Refining a nanobody against a STAS/SEC14 domain protein

The target was a STAS/SEC14 domain-containing protein from Sphingomonadaceae, possibly represented here by a single domain. The site was a mostly helical surface with adjoining loops, bearing both nonpolar and charged side chains. All structures and changes in binding described here came from a computational model, not from observation.

Target sequence: MISVSYEEESGIVCTIASGLASVEEFEAYMPRAVELMQRSRARHGRSLHLVDAADNPVQARDTFDHITEVSSPAMEDEDRCAVIVHSTLARMQINRMGDSFVRRFFADREEARTWLLDEAQAEVGQ

Starting nanobody sequence: EVQLQESGGGLVQAGGSLRLSCAASGSISDYNILGWYRQAPGKQREVVAVIFSGGITAYVDSVKGRFTISRDNAKNTVYLQMNSLKPEDTAVYYCNVWKKGRRGEDEWGKGTLVTVSS

This is the structural model for those sequences.
Amino acid sequence: MISVSYEEESGIVCTIASGLASVEEFEAYMPRAVELMQRSRARHGRSLHLVDAADNPVQARDTFDHITEVSSPAMEDEDRCAVIVHSTLARMQINRMGDSFVRRFFADREEARTWLLDEAQAEVGQ
Amino acid sequence: EVQLQESGGGLVQAGGSLRLSCAASGSISDYNILGWYRQAPGKQREVVAVIFSGGITAYVDSVKGRFTISRDNAKNTVYLQMNSLKPEDTAVYYCNVWKKGRRGEDEWGKGTLVTVSS
């Protein structure tokens, strides 16, 4: 299961990922995720994305490859992504996506959120 | 920076079809994401469908199987084919293009009204 929401007060995009995802589930998720990332960018100059993957197992290879292919066009160098993850193997898989934006891993949601809010204040590159 | 103009909206009976077009004033081939959004009366604007630069399309669940997004780079046009229309599809439909760089600048059209009567 994968879902997305937007925290209006902070402008943070919140994704919850649990269990194995299908290509179909990810495709249904992406239009809304893109919309909310653009809203976050309009507010902060970069998207702030909190991904709660605490219950997210290692995904099947084909599913992970598809997620990577669809996600790459939607990301911007100035974006910031905080990933909550407890499994070392899941962390290693996510880290293989090979993105140019800053992604950081946390065990604790409050620490992840604090980091994103601090990054919202950082100067956007020129 | 492109300008976008939607067309093809109108009044249609439930179960009917419409094809929306979004004509761009310049090349759309360099944009990373092209999309259709809609805003129903009293609601926030929401995404309907997107097409990525690699050709992958994605739809929200409420329209999947009924709507098809496509693009024609030679005509600098994005389309939304809407079939099996329902009263809940009534909204102003907007197209959007987004390109990486320069803080992810995007461009919006002015919208076209689709009304689906029961």
């Amino acid at each position: 299961m994968i879902s997305v929401s937007y925290e209006e007060e902070s402008g943070i995009v919140c994704t919850i990922a649990s269990g194995l995802a299908s290509v179909e589930e990810f495709e249904a998720y992406m239009p809304r995720a893109v919309e909310l990332m653009q809203r976050s960018r309009a507010r902060h100059g970069r998207s702030l994305h909190l991904v709660d993957a605490a219950d997210n197992p290692v995904q099947a290879r084909d599913t992970f490859d598809h997620i990577t292919e669809v996600s790459s066009p939607a990301m911007e160098d100035e974006d910031r992504c905080a990933v909550i993850v407890h499994s070392t193997l899941a962390r290693m898989q996510i880290n293989r996506m090979g993105d140019s934006f800053v992604r950081r891993f946390f065990a604790d949601r409050e620490e992840a959120r604090t980091w994103l809010l601090d990054e919202a204040q950082a100067e956007v590159g020129q | 920076e492109v300008q976008l103009q939607e067309s093809g909206g109108g009044l249609v009976q439930a179960g009917g079809s419409l094809r929306l077009s979004c004509a761009a004033s310049g090349s759309i081939s360099d944009y990373n994401i092209l999309g259709w959004y809609r805003q129903a009366p009293g609601k926030q604007r929401e995404v309907v469908a997107v097409i990525f630069s690699g050709g992958i399309t994605a739809y929200v669940d409420s329209v999947k199987g009924r709507f098809t997004i496509s693009r024609d780079n030679a005509k600098n046009t994005v389309y939304l084919q809407m079939n099996s229309l329902k009263p809940e599809d009534t909204a102003v439909y907007y197209c959007n293009v987004w390109k990486k760089g320069r803080r992810g600048e995007d461009e919006w059209g002015k919208g076209t009204l689709v009304t689906v009567s029961s």

Residues are numbered sequentially along each chain, not by an antibody convention, and replacements always refer to the binder. At the start, its CDR1, CDR2 and framework lay against the target's helices around Pro31, Val34 and Val70, while CDR3 reached the stretch from Ser72 to Glu76. This nanobody was the first working design.

The first variant, F52V/W98I, had a strongly negative predicted effect. In CDR2, Phe52 had rested against the target's Met30, Val34, Val70 and Pro73; in CDR3, Trp98 had covered the target's Gln38, Arg41, Ala74 and Glu76. With both rings gone, the model could not place the binder reliably. Smaller branched side chains probably could not span these surfaces, although the cost of each replacement was not separated.

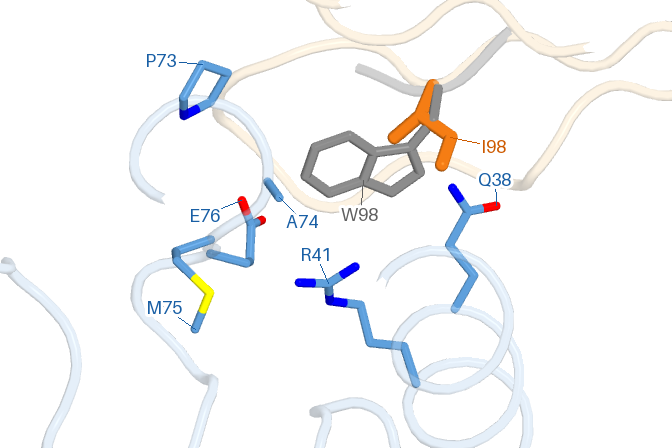
W98I on the earlier pose near target Gln38, Arg41, Ala74 and Glu76, with the old side chain gray, the new one orange and target residues blue. Dashes in these pictures mark polar contacts in a single prediction; some don't hold up in repeat predictions, and the text doesn't count them.

With A58P/Y59V in CDR2, predicted affinity rose. Pro58 met the target's Glu27 and Pro31, as alanine had, while Val59, like the tyrosine before it, only grazed the target. Binder Ile56 moved from target Glu69 to Glu27, and binder Phe52 and Lys100 lost their packing against target Pro73. These contacts offered no clear explanation. Proline may have stiffened the backbone, but either replacement could have been responsible. Both entered the working design.

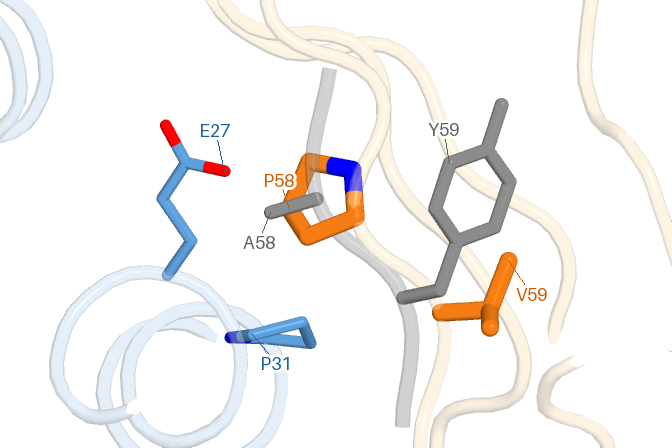
A58P/Y59V beside target Glu27 and Pro31.

K100I, in CDR3, was predicted to be very harmful. Lys100 had hydrogen-bonded to the backbone of target Ser72 and Met75, and the variant had no dependable binding mode. A lysine amino group suits exposed carbonyl oxygens near the end of a helix, and isoleucine has no side-chain donor to offer them.

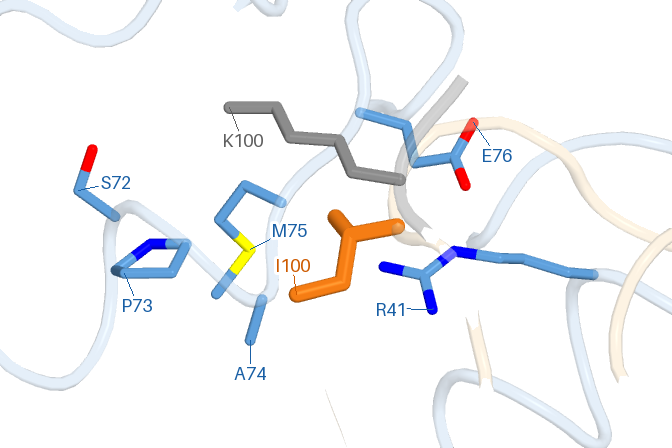
K100I laid onto the earlier pose, near target Ser72, Pro73 and Met75.

The modelled interaction became much weaker with N96T. Asn96, at the base of CDR3, had only brushed the target's Gln38, and threonine made no lasting contact. So small a loss hardly accounted for the result; the asparagine may have helped to support the loop.

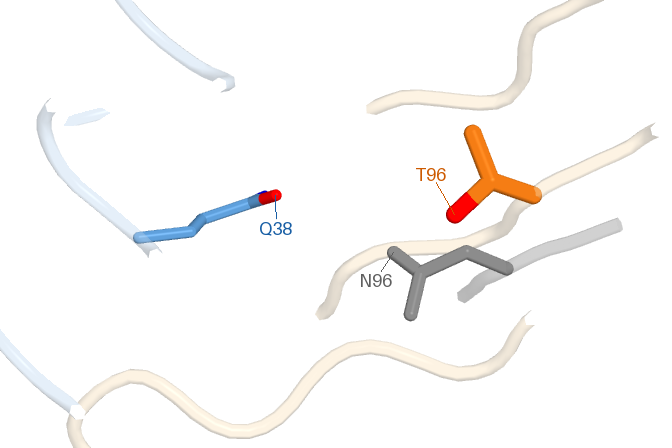
N96T near target Gln38.

I56N/N96L was far less likely to bind, by the model. Ile56 had lain against target Glu27 and Asn96 had been close to target Gln38, but the variant's placement was too uncertain to assign new contacts. Losing nonpolar surface in CDR2, removing Asn96 again, or both could have been the cause.

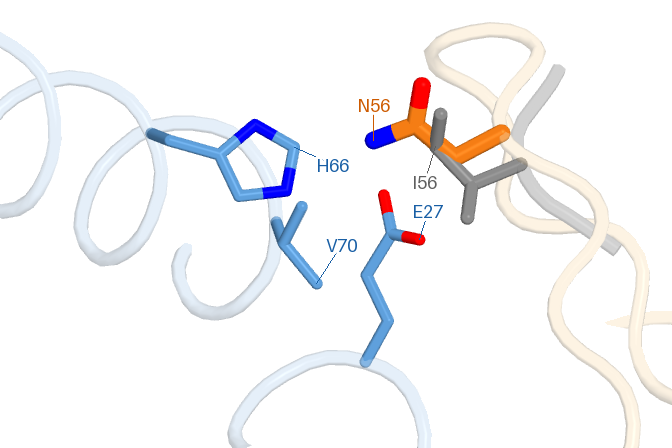
I56N near target Glu27, His66 and Val70.

For G101K in CDR3, predicted affinity fell sharply. Gly101 had made only marginal contact with the target's Glu76. Lysine might seem a natural partner for that acid, yet no reliable complex emerged. Glycine permits backbone angles that other residues resist, and the loop may have depended on that freedom.

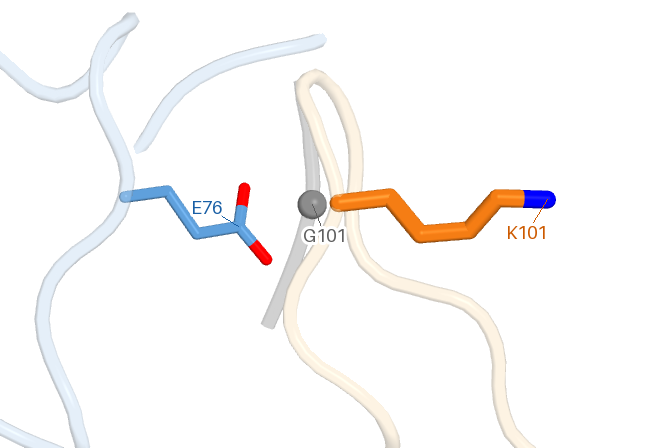
G101K beside target Glu76.

The predicted effect of F52Y/G101N was strongly negative. Phe52 had been touching target Met30, Val34 and Val70, with Gly101 at the margin of target Glu76, and the variant found no convincing orientation. Tyrosine may have pushed a hydroxyl into a nonpolar patch, but the loss of Gly101 alone might have sufficed.

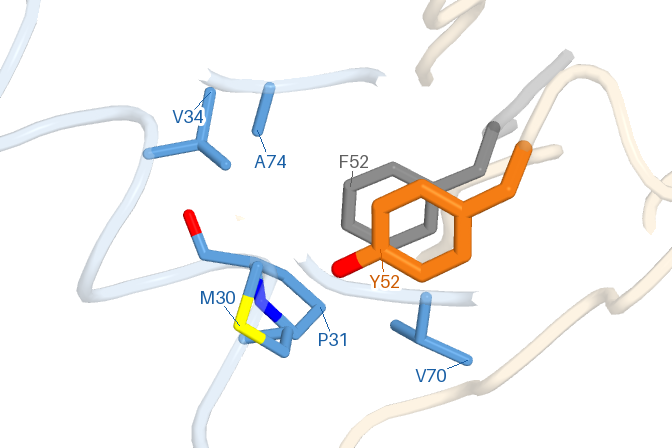
F52Y among target Met30, Val34 and Val70.

I56F, in CDR2, made the modelled interaction stronger. Where isoleucine had packed against target Glu27, phenylalanine also reached Met30 and Val70, and its broad ring plausibly covered this largely nonpolar surface better. Binder Phe52 exchanged target Val70 for Pro73 and Ala74, binder Val60 met target Pro31, and binder Ile33 left target Val34. Phe56 was carried forward.

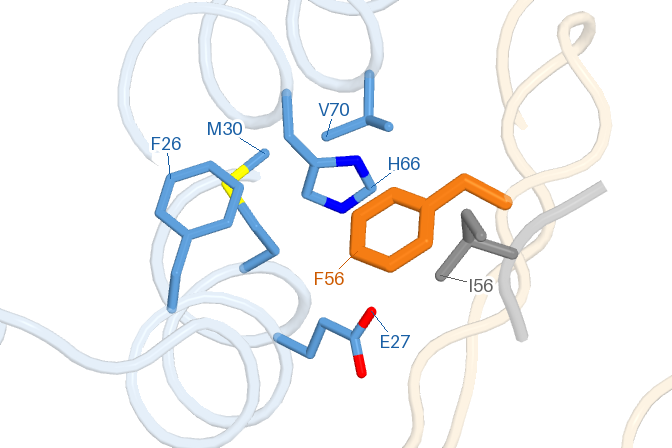
I56F near target Glu27, Met30 and Val70.

G54F/K100R was predicted to be highly harmful. In CDR2, Phe54 lay against target Val70 and Pro73, where glycine had scarcely touched Pro73. Arg100 kept the hydrogen bond to the target's Met75 backbone and added packing on Glu76, a salt bridge to Asp77 and a hydrogen bond to the target's Ser100. However, it gave up target Ser72 and Pro73, and binder Phe52 lost target Pro73 and Ala74. The new contacts apparently did not repay those displaced, though neither replacement could be blamed individually.

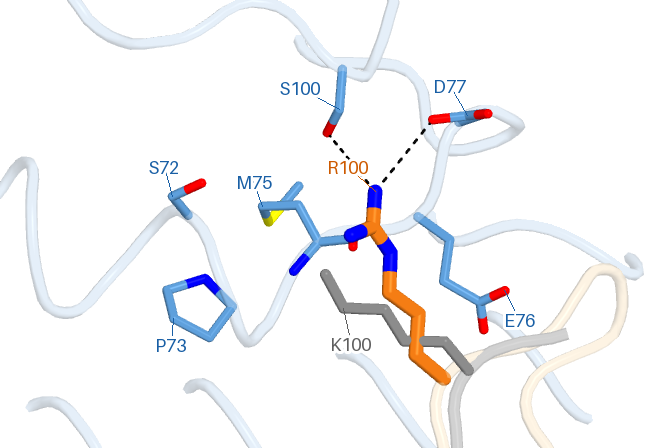
K100R near target Ser72, Met75, Glu76 and Asp77.

Predicted affinity dropped steeply with K99E in CDR3. Both lysine and glutamate made only glancing contact with target Glu76, but binder Lys100 lost its hydrogen bond to target Ser72, and framework Tyr37 parted from target Glu35. Reversing the charge beside an acidic target loop may have introduced repulsion and unsettled CDR3.

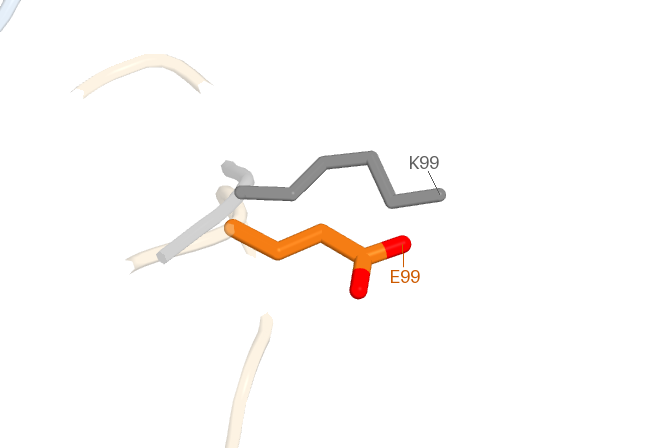
K99E, with no target residue close enough to be drawn.

G101K was then tried in the design containing Phe56, and the modelled interaction became much weaker. Here Gly101 had formed a backbone hydrogen bond to target Glu76. Lysine instead lay against target Gly45, Glu78 and Val124. Binder Arg103 and Gly104 found new hydrogen bonds, but Lys100 lost target Ser72 and Pro73, and Phe52 lost target Ala74. As before, a side chain at this position seemed incompatible with the loop's original fit.

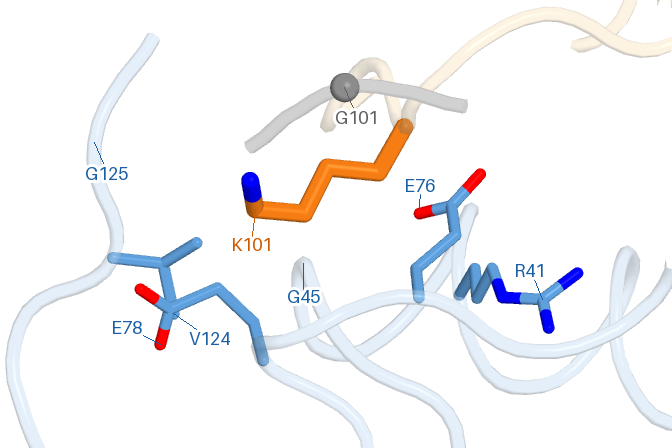
G101K, with the old binder laid onto the new pose, near target Gly45, Glu76, Glu78 and Val124.

S53E, in CDR2, left the nanobody much less likely to bind, by the model. Glutamate pressed against target Pro73, which serine had only skimmed. Meanwhile, binder Phe52 lost target Pro73 and Ala74, and binder Val60 lost target Pro31. The larger, charged side chain may have disturbed its neighbor's packing without finding a complementary charge.

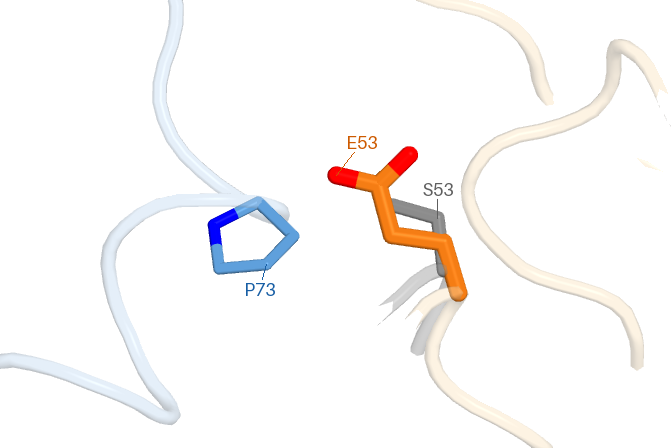
S53E beside target Pro73.

R102G, in CDR3, was predicted to be harmless, with essentially no change in binding. Arginine and glycine were both at the fringe of target Glu76, suggesting that the arginine contributed little overall. Binder Ile33 regained target Val34, while binder Tyr37 lost target Glu35. The replacement was not retained.

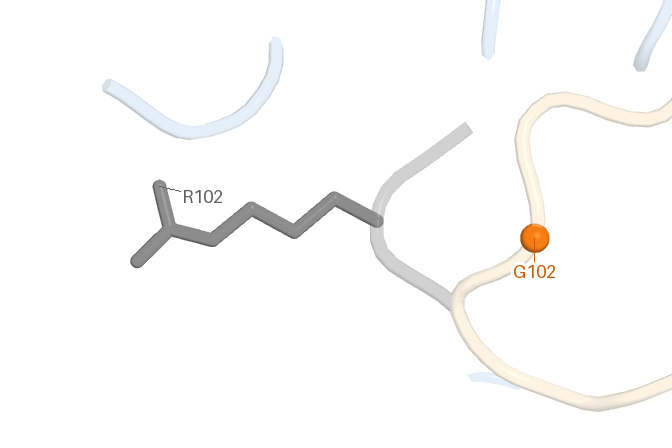
R102G, with the old binder laid onto the new pose and no target residue close enough to be drawn.

At the same position, R102Q had a positive predicted effect. Arginine's faint contact with target Glu76 disappeared, and glutamine had no persistent partner. The changes at binder Ile33 and Tyr37 matched those seen with glycine, so the contacts did not explain the gain, and removal of the charge alone could not either. Gln102 joined the working design.

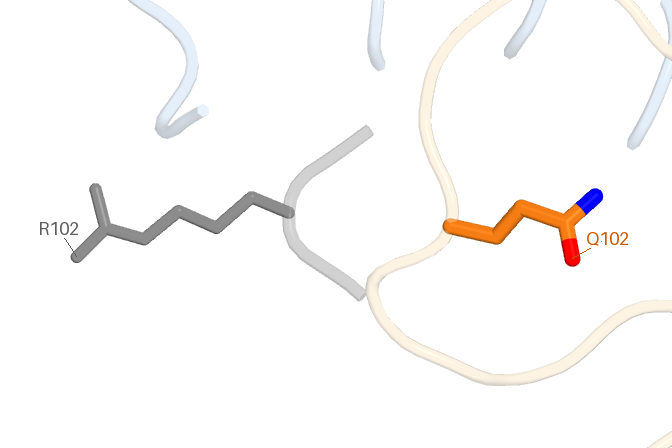
R102Q, with the old binder laid onto the new pose and no target residue close enough to be drawn.

S53L/F56R, in CDR2, caused a large fall in predicted affinity. Leu53 lost serine's light contact with target Pro73. Arg56 formed a salt bridge with target Glu27 and touched His66, but abandoned Met30 and Val70. The whole binder shifted: its Arg45 paired with target Glu35, while its Asn32 and Ile33 left target Pro73 and Ala74, respectively. Salt bridges seemed a poor exchange for nonpolar packing, although Leu53 may have shared responsibility.

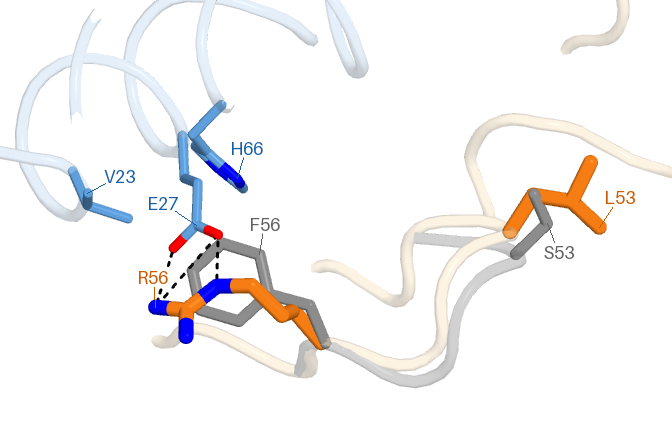
S53L/F56R, with the old binder laid onto the new pose, near target Val23, Glu27 and His66.

The best design overall therefore carried I56F/A58P/Y59V/R102Q. Its predicted binding was far stronger than that of the starting nanobody, and its interface was modelled with confidence.

Final nanobody sequence: EVQLQESGGGLVQAGGSLRLSCAASGSISDYNILGWYRQAPGKQREVVAVIFSGGFTPVVDSVKGRFTISRDNAKNTVYLQMNSLKPEDTAVYYCNVWKKGQRGEDEWGKGTLVTVSS

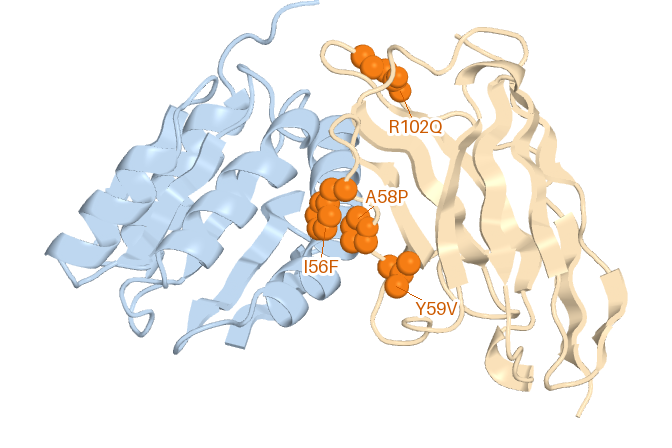
The final complex, with the target pale blue, the binder pale orange and side chains that differ from the start as orange spheres.

For this target, the predictions favored nonpolar coverage of the helices. Binder Phe52 and Phe56 together covered target Met30, Val34, Val70, Pro73 and Ala74, assisted by Ile33 in CDR1. Binder Val47, Val50, Pro58 and Val60 gathered around target Pro31. In CDR3, the favored arrangement had a broad aromatic, Trp98, against target Gln38 and Arg41; Lys100 donating hydrogen bonds to the backbone of target Ser72 and Met75; and Gly101 and Arg103 engaging target Glu76 through a backbone hydrogen bond and a salt bridge, respectively.

The predictions also favored keeping binder Asn96, Ser53 and Lys99 despite their slight contacts, and placing glutamine at 102. They argued against a side chain at 101, a nonpolar residue at 100, and acids at 53 or 99. Polar residues at 56 and changes at 52, 54 or 98 also fared badly, though only in combinations. Additional contacts were generally a poor bargain when they displaced Phe52 or Lys100 from the target's Ser72 to Ala74 segment.